User: A tryptophan sits on a strand of my target, among other aromatic residues. The protein is the bacteriophage SP-beta YorD domain-containing protein from Schleiferilactobacillus harbinensis, and the binder is an 84-residue helical minibinder.

Target: MADNELKKVYRTYQTIRPDGTYFALMYWPPDVEVVHPYTTDPIPDELKAKLPFYDWSQLKWIDGSADTLKLQLSQLAAGLKSTGQTAATANTTATDAKTAAEGASSQAEQLQAALLEISDLVLSSTIAKDDTNPVEGGTK

Starting binder: GAIERVRAAFEGANEEESSRNTNELLNETALAFAAIKDREERRRFAEEAAAIYEYAVDELPDLIPPAELEAIRPFLRYFRRKAR

Computed backbone of the complex, before any changes:
């Protein structure tokens, strides 16, 4: 019942995300309007084992893994060779990636805590039908 | 409270992090709301979710990428309706 009230929505990205995909899957209420860069177009089965990329000029999912990924890796490899200070560059990159991951984890934890606070506020403020007669406790 | 935690999640976030944080909030509020069966609990959840999204639109618009901000607006309307 609850699952039937939500629709799959993909936030499409033109640049690969840190998790290695070109999209974020989410679930929206059915009567919330979906516009660019979000789509409800399902990922075709033949692309699920590949790297789905949503092409807005064709309004469809395509394989983003073939020549595009190979070209991106070639360009990254060439850039790494051209630096003269590979160890310093790699160390800076690793530090930046670690900092970004720690920030992402902290932000995710704060969002989860906010959601739990919303749930707790609803439960503690609700005039309930259960046996707990005092309803004023727990308000902060 | 919840608003302060949302603000903290967006302060200092880069564009990719802000996009991710917004989309996680949209997804998690929709999932959590769908899982609530009690009518009064649903109404109160919707009231708080609307307050969070109103805060985001009014106080954080420069910290949220435009595409995500435009997705917040119909979510705000949805939760306002459910909070009535």
């Amino acid at each position: 019942m609850a699952d039937n009230e939500l629709k799959k929505v993909y936030r499409t990205y033109q640049t690969i995300r840190p998790d290695g995909t070109y999209f974020a899957l989410m679930y929206w209420p059915p009567d919330v309007e979906v516009v660019h860069p979000y789509t409800t177009d399902p990922i075709p089965d033949e692309l699920k084992a590949k790297l789905p990329f949503y092409d807005w000029s064709q309004l469809k999912w395509i394989d983003g893994s073939a020549d595009t990924l190979k070209l991106q890796l070639s360009q990254l490899a060439a850039g790494l060779k051209s630096t003269g200070q590979t160890a310093a560059t790699a160390n800076t990159t690793a530090t930046d990636a670690k900092t970004a991951a720690e920030g992402a984890s902290s932000q995710a934890e704060q969002l989860q805590a906010a959601l739990l606070e919303i749930s707790d506020l609803v439960l503690s403020s609700t005039i309930a039908k259960d046996d707990t007669n005092p309803v004023e406790g727990g308000t902060k | 409270g919840a608003i302060e935690r949302v603000r903290a999640a967006f302060e200092g976030a880069n564009e990719e992090e802000s996009s991710r944080n917004t989309n996680e909030l949209l997804n998690e509020t929709a999932l959590a709301f769908a899982a609530i069966k009690d009518r009064e609990e649903r109404r109160r959840f919707a009231e708080e979710a609307a307050a969070i999204y109103e805060y985001a639109v009014d106080e954080l618009p420069d910290l949220i990428p435009p595409a995500e901000l435009e997705a917040i607006r119909p979510f705000l309307r949805y939760f306002r309706r459910k909070a009535r």

How do they meet?

Expert: The structures are predicted, and every verdict on binding is computed from them rather than measured. That tryptophan is the target's W28. Binder helices 2 and 4 cover it and its neighbours, while helices 1 and 3, with part of helix 2, touch the target's C-terminal stretch. The starting binder is the current lead, and each design modifies whichever leads at the time.

User: Could F to Y at position 75 weaken the interaction?

Expert: Yes, it is predicted to weaken it. Binder F75, on helix 4, rests against target W28, P29 and V32. Tyrosine keeps those contacts and adds a hydrogen bond to W28, so the local chemistry doesn't explain the drop. The binder does move, and helix 1 loses contacts with target A113, A114 and E117.

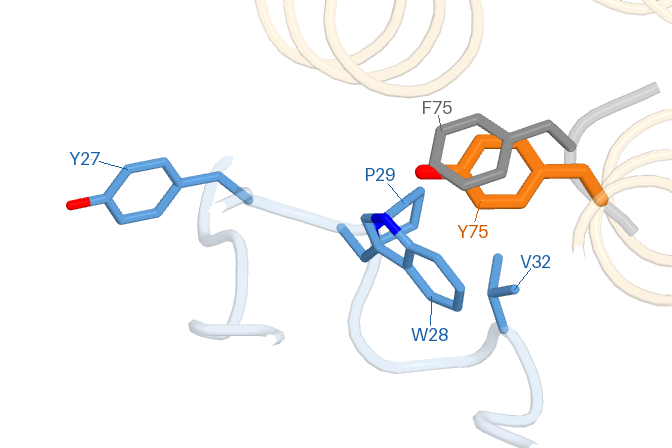
F to Y at position 75, with the old side chain gray, the new one orange, and target Y27, W28, P29 and V32 blue. Only one of the repeated predictions is pictured each time, with dashes for its possible hydrogen bonds; some don't hold up in repeat predictions, and the text doesn't count them.

User: With F to W at position 75, is binding less or more avid?

Expert: Far less avid, by prediction. Tryptophan meets the same target residues as phenylalanine, but contacts with target L111, A113 and E117 disappear elsewhere. The larger ring may be awkward to accommodate.

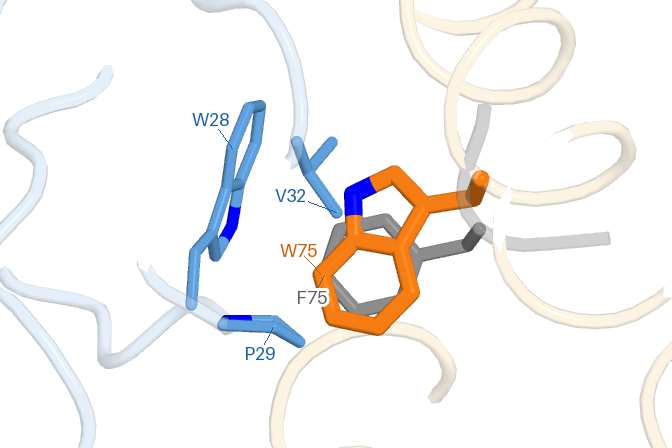
F to W at position 75, beside target W28, P29 and V32.

User: Does R to N at position 5 make a better or a worse binder?

Expert: Neither; it is predicted to be comparable, so the lead stays. On helix 1, asparagine still touches target A113 and A114 but gives up arginine's salt bridge to E117. That bridge seems to contribute little.

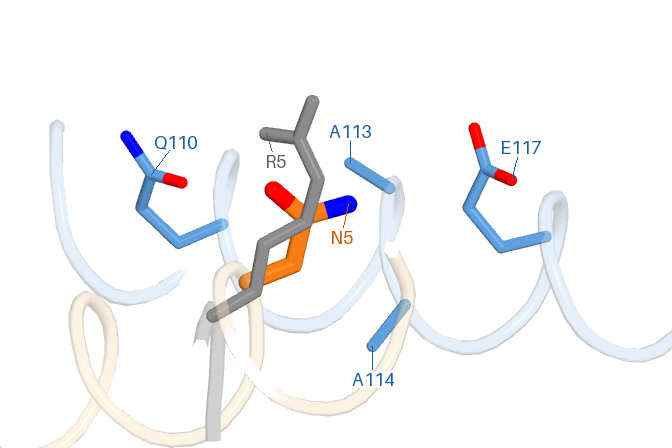
R to N at position 5, near target A113, A114 and E117.

User: Where does E to Y at position 68 land relative to the current lead?

Expert: Far below it in the predictions. Binder E68, on helix 4, forms a salt bridge with target R11. With tyrosine, the binder has no reliable placement, suggesting that a bulky, uncharged ring is a poor substitute for the carboxylate.

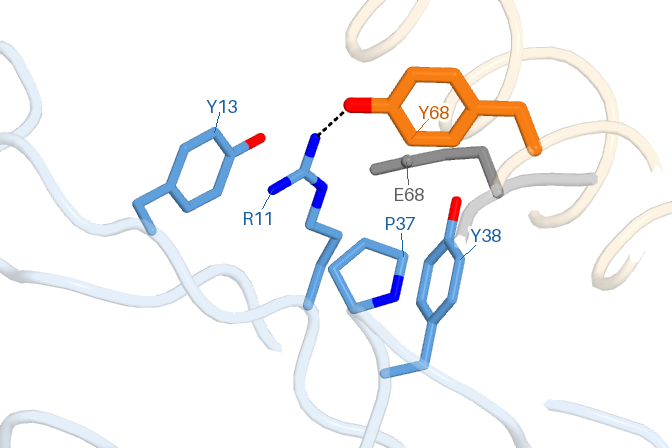
E to Y at position 68, near target R11, Y13, P37 and Y38.

User: Are V to E at position 6 and L to K at position 26 likely to harm binding?

Expert: Yes, the predicted harm is large, and no convincing complex emerges. Binder V6 only grazes target A114, while binder L26, on helix 2, lies against target M26. A charge on that greasy surface could be costly, but either substitution may be responsible.

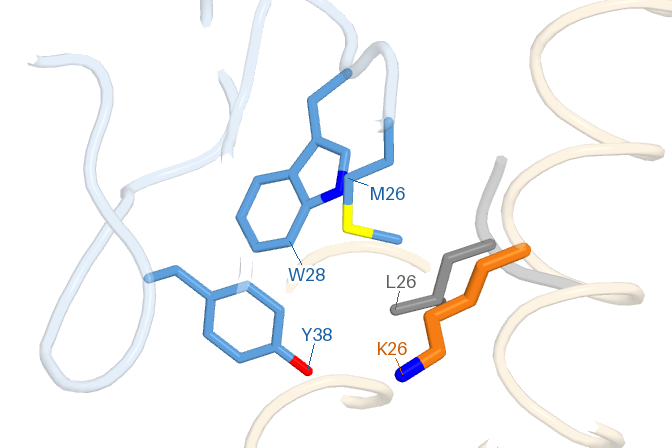
L to K at position 26, laid onto the earlier design's pose, near target M26, W28 and Y38.

User: Do R to Q at position 44 and E to D at position 68 improve affinity?

Expert: Yes, predicted affinity improves, and this design becomes the current lead. On helix 3, glutamine loses arginine's contact with target S125. Aspartate keeps the salt bridge to target R11 using a shorter side chain. These contacts don't explain the gain, and neither substitution can be credited alone.

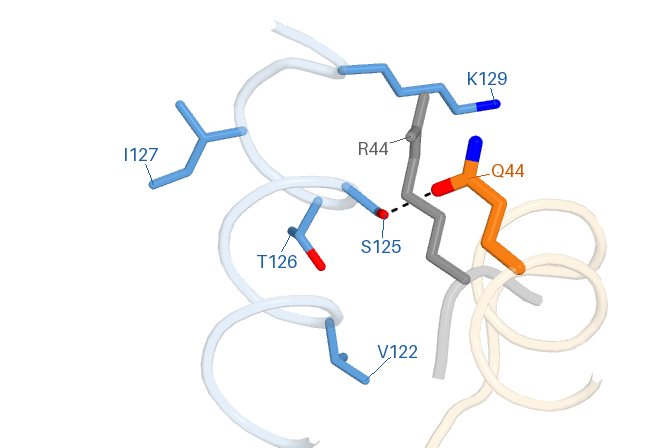
R to Q at position 44, near target V122, S125 and T126.

User: Could E to I at position 17 and L to Y at position 25 weaken the interaction?

Expert: Yes, they are expected to weaken it greatly. Neither helix 2 position consistently touches the target, before or after, so the effect is probably indirect. The binder repositions, and although it gains contacts with target N4 and M26, its E16 loses hold of target R17 and P18.

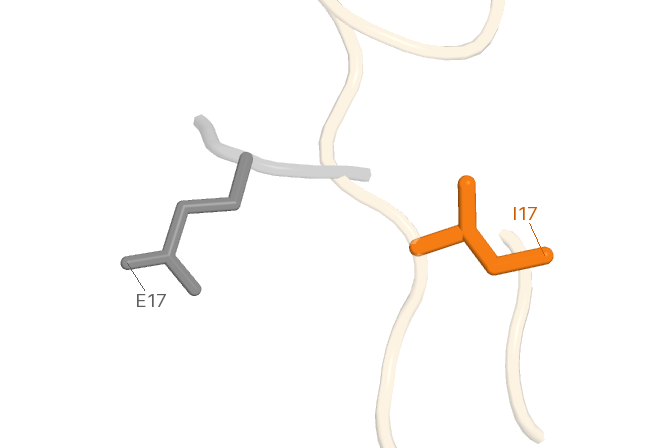
E to I at position 17, with the old binder laid onto the new pose and no target residue close enough to draw.

User: With E to I at position 16 and E to G at position 41, is binding less or more avid?

Expert: The prediction is much less avid. Isoleucine still touches target P18 but cannot replace glutamate's salt bridge to R17, and the binder sits differently. Position 41 has no lasting target contact with either residue, though glycine could loosen helix 3. Either substitution might account for the loss.

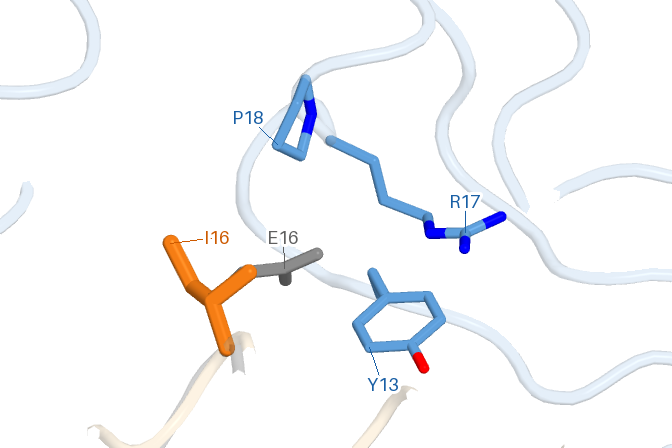
E to I at position 16, near target Y13, R17 and P18.

User: Do L to F at position 26 and L to W at position 31 make a better or a worse binder?

Expert: A better one, as modelled, and both carry forward in the current lead. Binder L26 touches only target M26, whereas phenylalanine also reaches W28 and Y38. At position 31, leucine touches target L6, and tryptophan adds Y27. The binder resettles, bringing its A30 against target L6. Broader coverage of this hydrophobic surface plausibly explains the pair's gain.

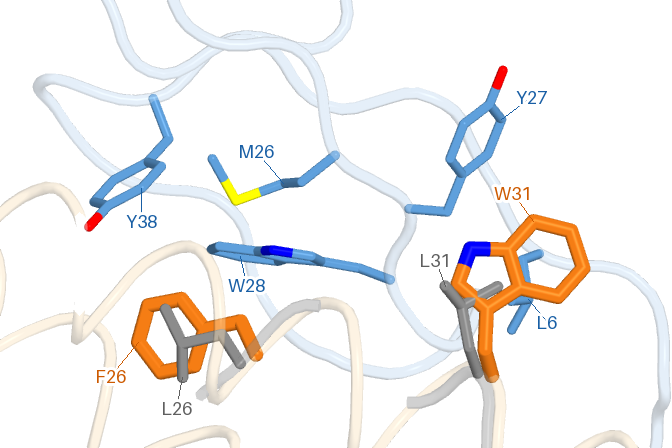
L to F at position 26 and L to W at position 31, with target L6, M26, Y27, W28 and Y38.

User: Where does Y to R at position 78 land?

Expert: Far below the current lead in predicted binding. Binder Y78, on helix 4, lies across target P29, D31 and V32. Arginine trades that for a salt bridge with D31, and the binder shifts, losing helix 2 contacts with target L6, W28 and Y38. The ring's broad face seems more valuable than the charge pair.

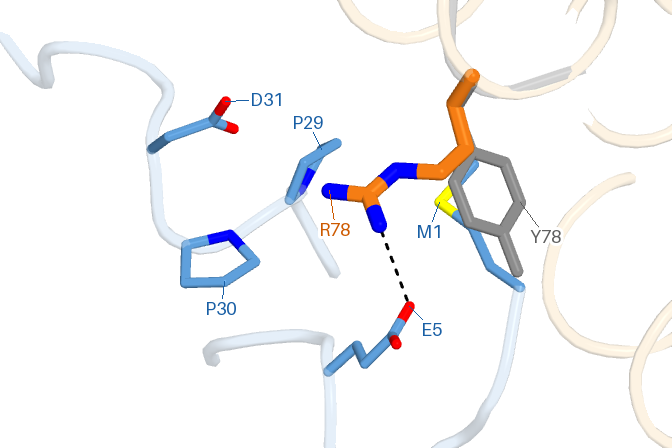
Y to R at position 78, with the old binder laid onto the new pose, near target P29, P30 and D31.

User: Is P to N at position 74 likely to be harmful?

Expert: No, it is predicted to be beneficial, and it joins the current lead. Proline simply leans on target E33, while asparagine hydrogen-bonds to that residue's backbone. Binder E70 also gains contact with target V35, though binder R77 loses its salt bridge to E33. The new bond may anchor the loop, and removing proline may also relax helix 4.

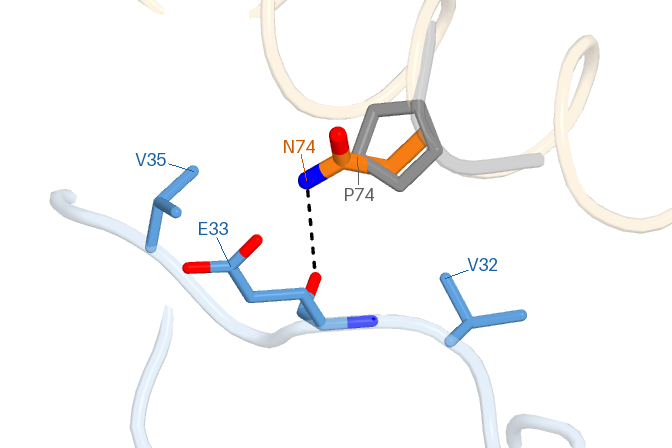
P to N at position 74, beside target V32, E33 and V35.

User: In this lead, does F to Y at position 75 improve affinity?

Expert: No, predicted affinity is steady, and phenylalanine stays. Tyrosine again keeps the contacts with target W28, P29 and V32 and hydrogen-bonds to W28, while binder A30 loses touch with W28. The same substitution sets the starting binder back, so its effect appears to depend on the surrounding design.

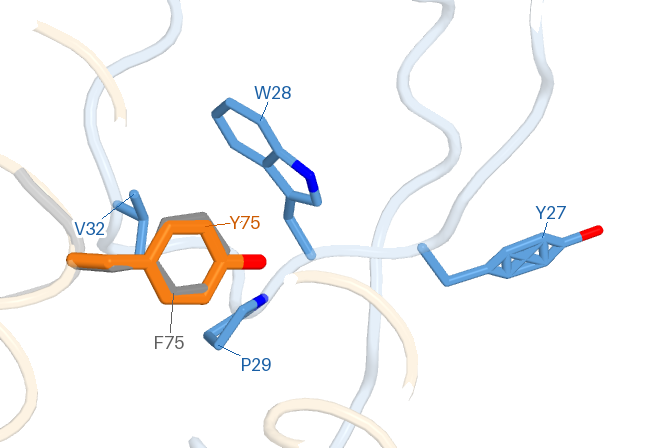
F to Y at position 75, near target Y27, W28, P29 and V32.

User: Could F to M at position 26 weaken the interaction?

Expert: Unlikely; the prediction is similar, and the lead is unchanged. Methionine loses phenylalanine's contact with target M26 but still reaches W28 and Y38. A sizeable hydrophobic side chain seems sufficient, aromatic or not.

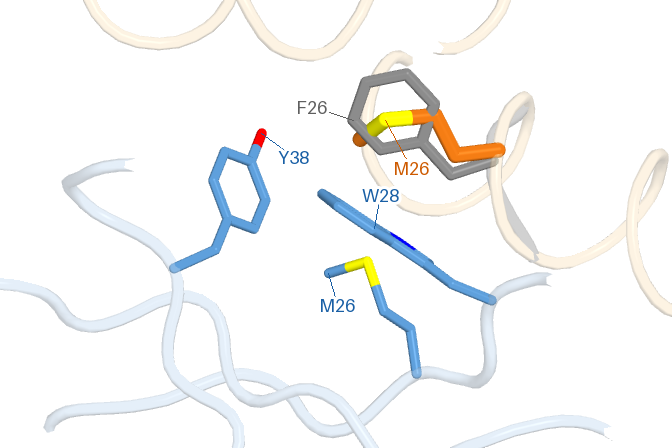
F to M at position 26, beside target M26, W28 and Y38.

User: With F to D at position 75, is binding less or more avid?

Expert: Far less avid in the model, which cannot place the binder with any certainty. Aspartate removes the ring covering target W28, P29 and V32, and probably leaves a charge stranded on a nonpolar patch.

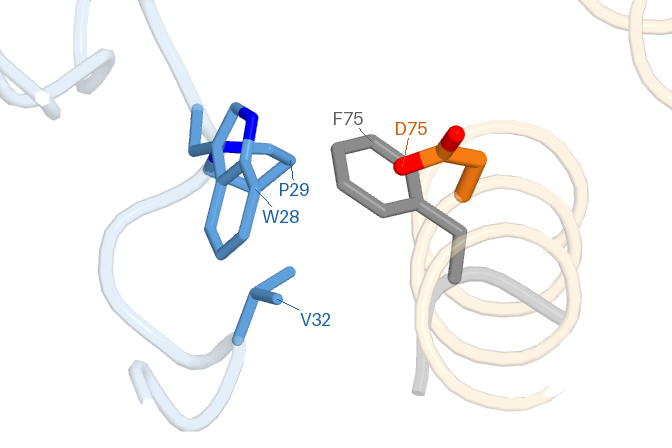
F to D at position 75, near target W28, P29 and V32.

User: Do A to K at position 30 and D to Q at position 68 make a better or a worse binder?

Expert: A much worse one, by prediction, with no dependable binding arrangement. Binder A30 nestles among target L6, W28 and P29, where lysine may not fit. Binder D68 pairs with target R11 and hydrogen-bonds to Y38, and glutamine lacks its charge. The two effects can't be separated.

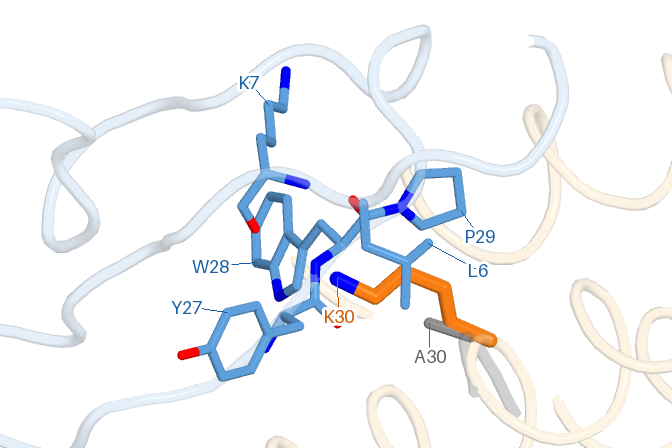
A to K at position 30, laid onto the earlier design's pose, near target L6, W28 and P29.

User: Where does the design with E to D at position 70 and A to L at position 71 land?

Expert: Far below the current lead, as computed, and its docking is uncertain. In the lead, binder E70 touches target V35, and binder A71 sits against Y38. Leucine might crowd that tyrosine, though the shorter acid could contribute too.

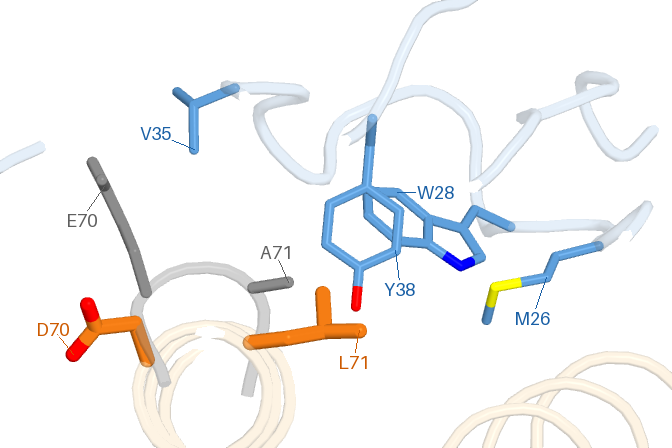
E to D at position 70 and A to L at position 71, near target W28, V35 and Y38.

User: Is E to Y at position 70 likely to be harmful?

Expert: No, it is predicted to be neutral, so glutamate stays. The binder adjusts its position, but tyrosine touches target V35 as glutamate does. That contact apparently needs no charge.

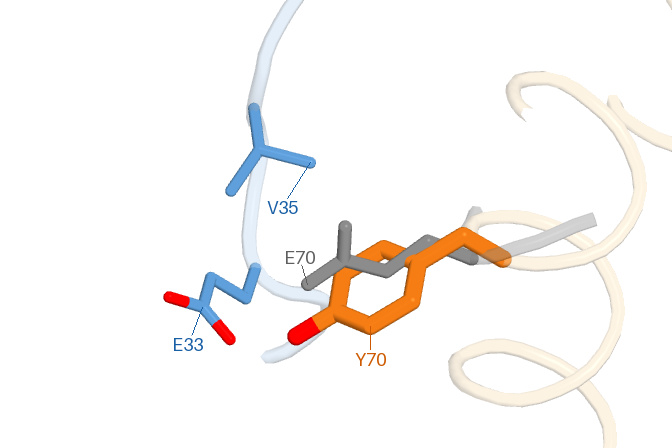
E to Y at position 70, beside target E33 and V35.

User: Does A to D at position 30 improve affinity?

Expert: No, predicted affinity drops sharply, and no trustworthy complex forms. Alanine's methyl group suits the nonpolar nook between target L6, W28 and P29. Aspartate is probably too large or too charged for it, as lysine may be.

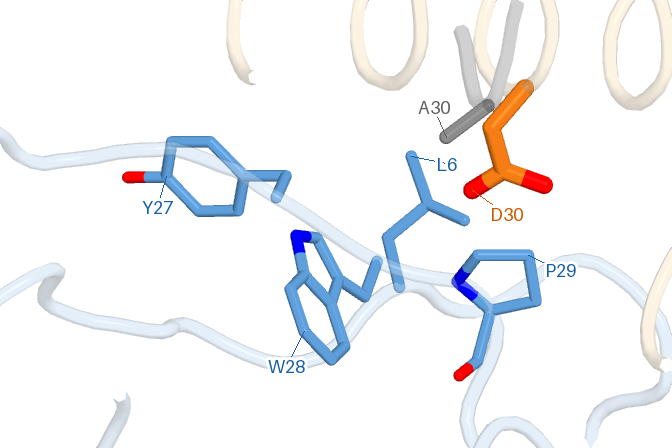
A to D at position 30, laid onto the earlier design's pose, near target L6, Y27, W28 and P29.

User: Could E to D at position 16 and A to S at position 71 weaken the interaction?

Expert: Unlikely; predicted binding stays similar, and the lead stands. Aspartate preserves the salt bridge to target R17 and the contact with P18, while serine meets target Y38 as alanine does. Keeping the charge at one position and the small size at the other seems enough.

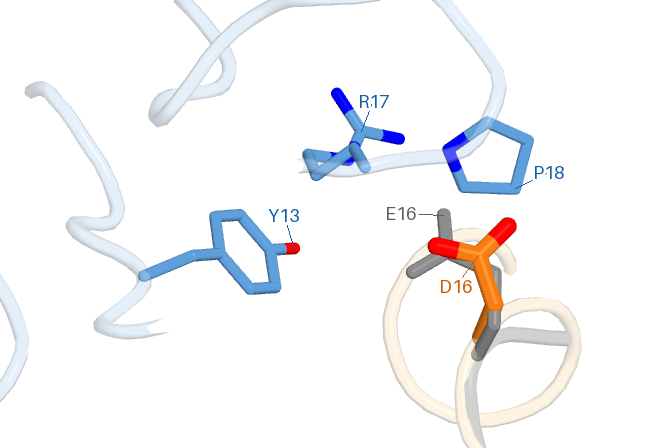
E to D at position 16, near target Y13, R17 and P18.

User: Which design is best overall?

Expert: The current lead, with F26, W31, Q44, D68 and N74 as its changes. It is predicted to bind far better than the start, through a confidently modelled interface.

Final binder: GAIERVRAAFEGANEEESSRNTNELFNETAWAFAAIKDREERRQFAEEAAAIYEYAVDELPDLIPPADLEAIRNFLRYFRRKAR

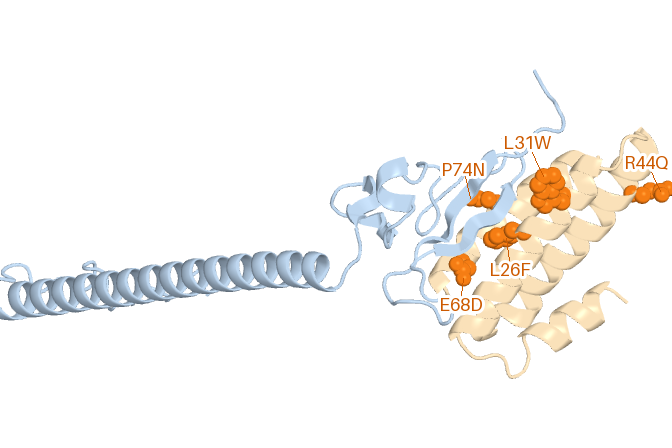
The final complex, with the target pale blue, the binder pale orange and the side chains that differ from the start as orange spheres.

User: What does this target want from a binder?

Expert: The predictions favor helices 2 and 4 covering the hydrophobic surface around target W28, and the starting contacts with the C-terminal stretch drop out of the final interface. On the binder, they favor phenylalanine or methionine at 26, alanine at 30, phenylalanine at 75 and tyrosine at 78. Tryptophan at 31 is supported only alongside the change at 26, and tyrosine at 75 is at best neutral.

Around that core, they favor asparagine at binder position 74 for the backbone of target E33, and acids at 16 and 68 facing target R17 and R11. A small residue suits 71, although the evidence there and at 16 comes from paired substitutions. Binder N23 and N27 hydrogen-bond to target Y13 and the Y27 backbone, but remain untested.

The predictions disfavor aspartate at 30 or 75, tryptophan at 75, tyrosine at 68 and arginine at 78. Lysine at 26 or 30 and leucine at 71 are also suspect, though none is tried alone.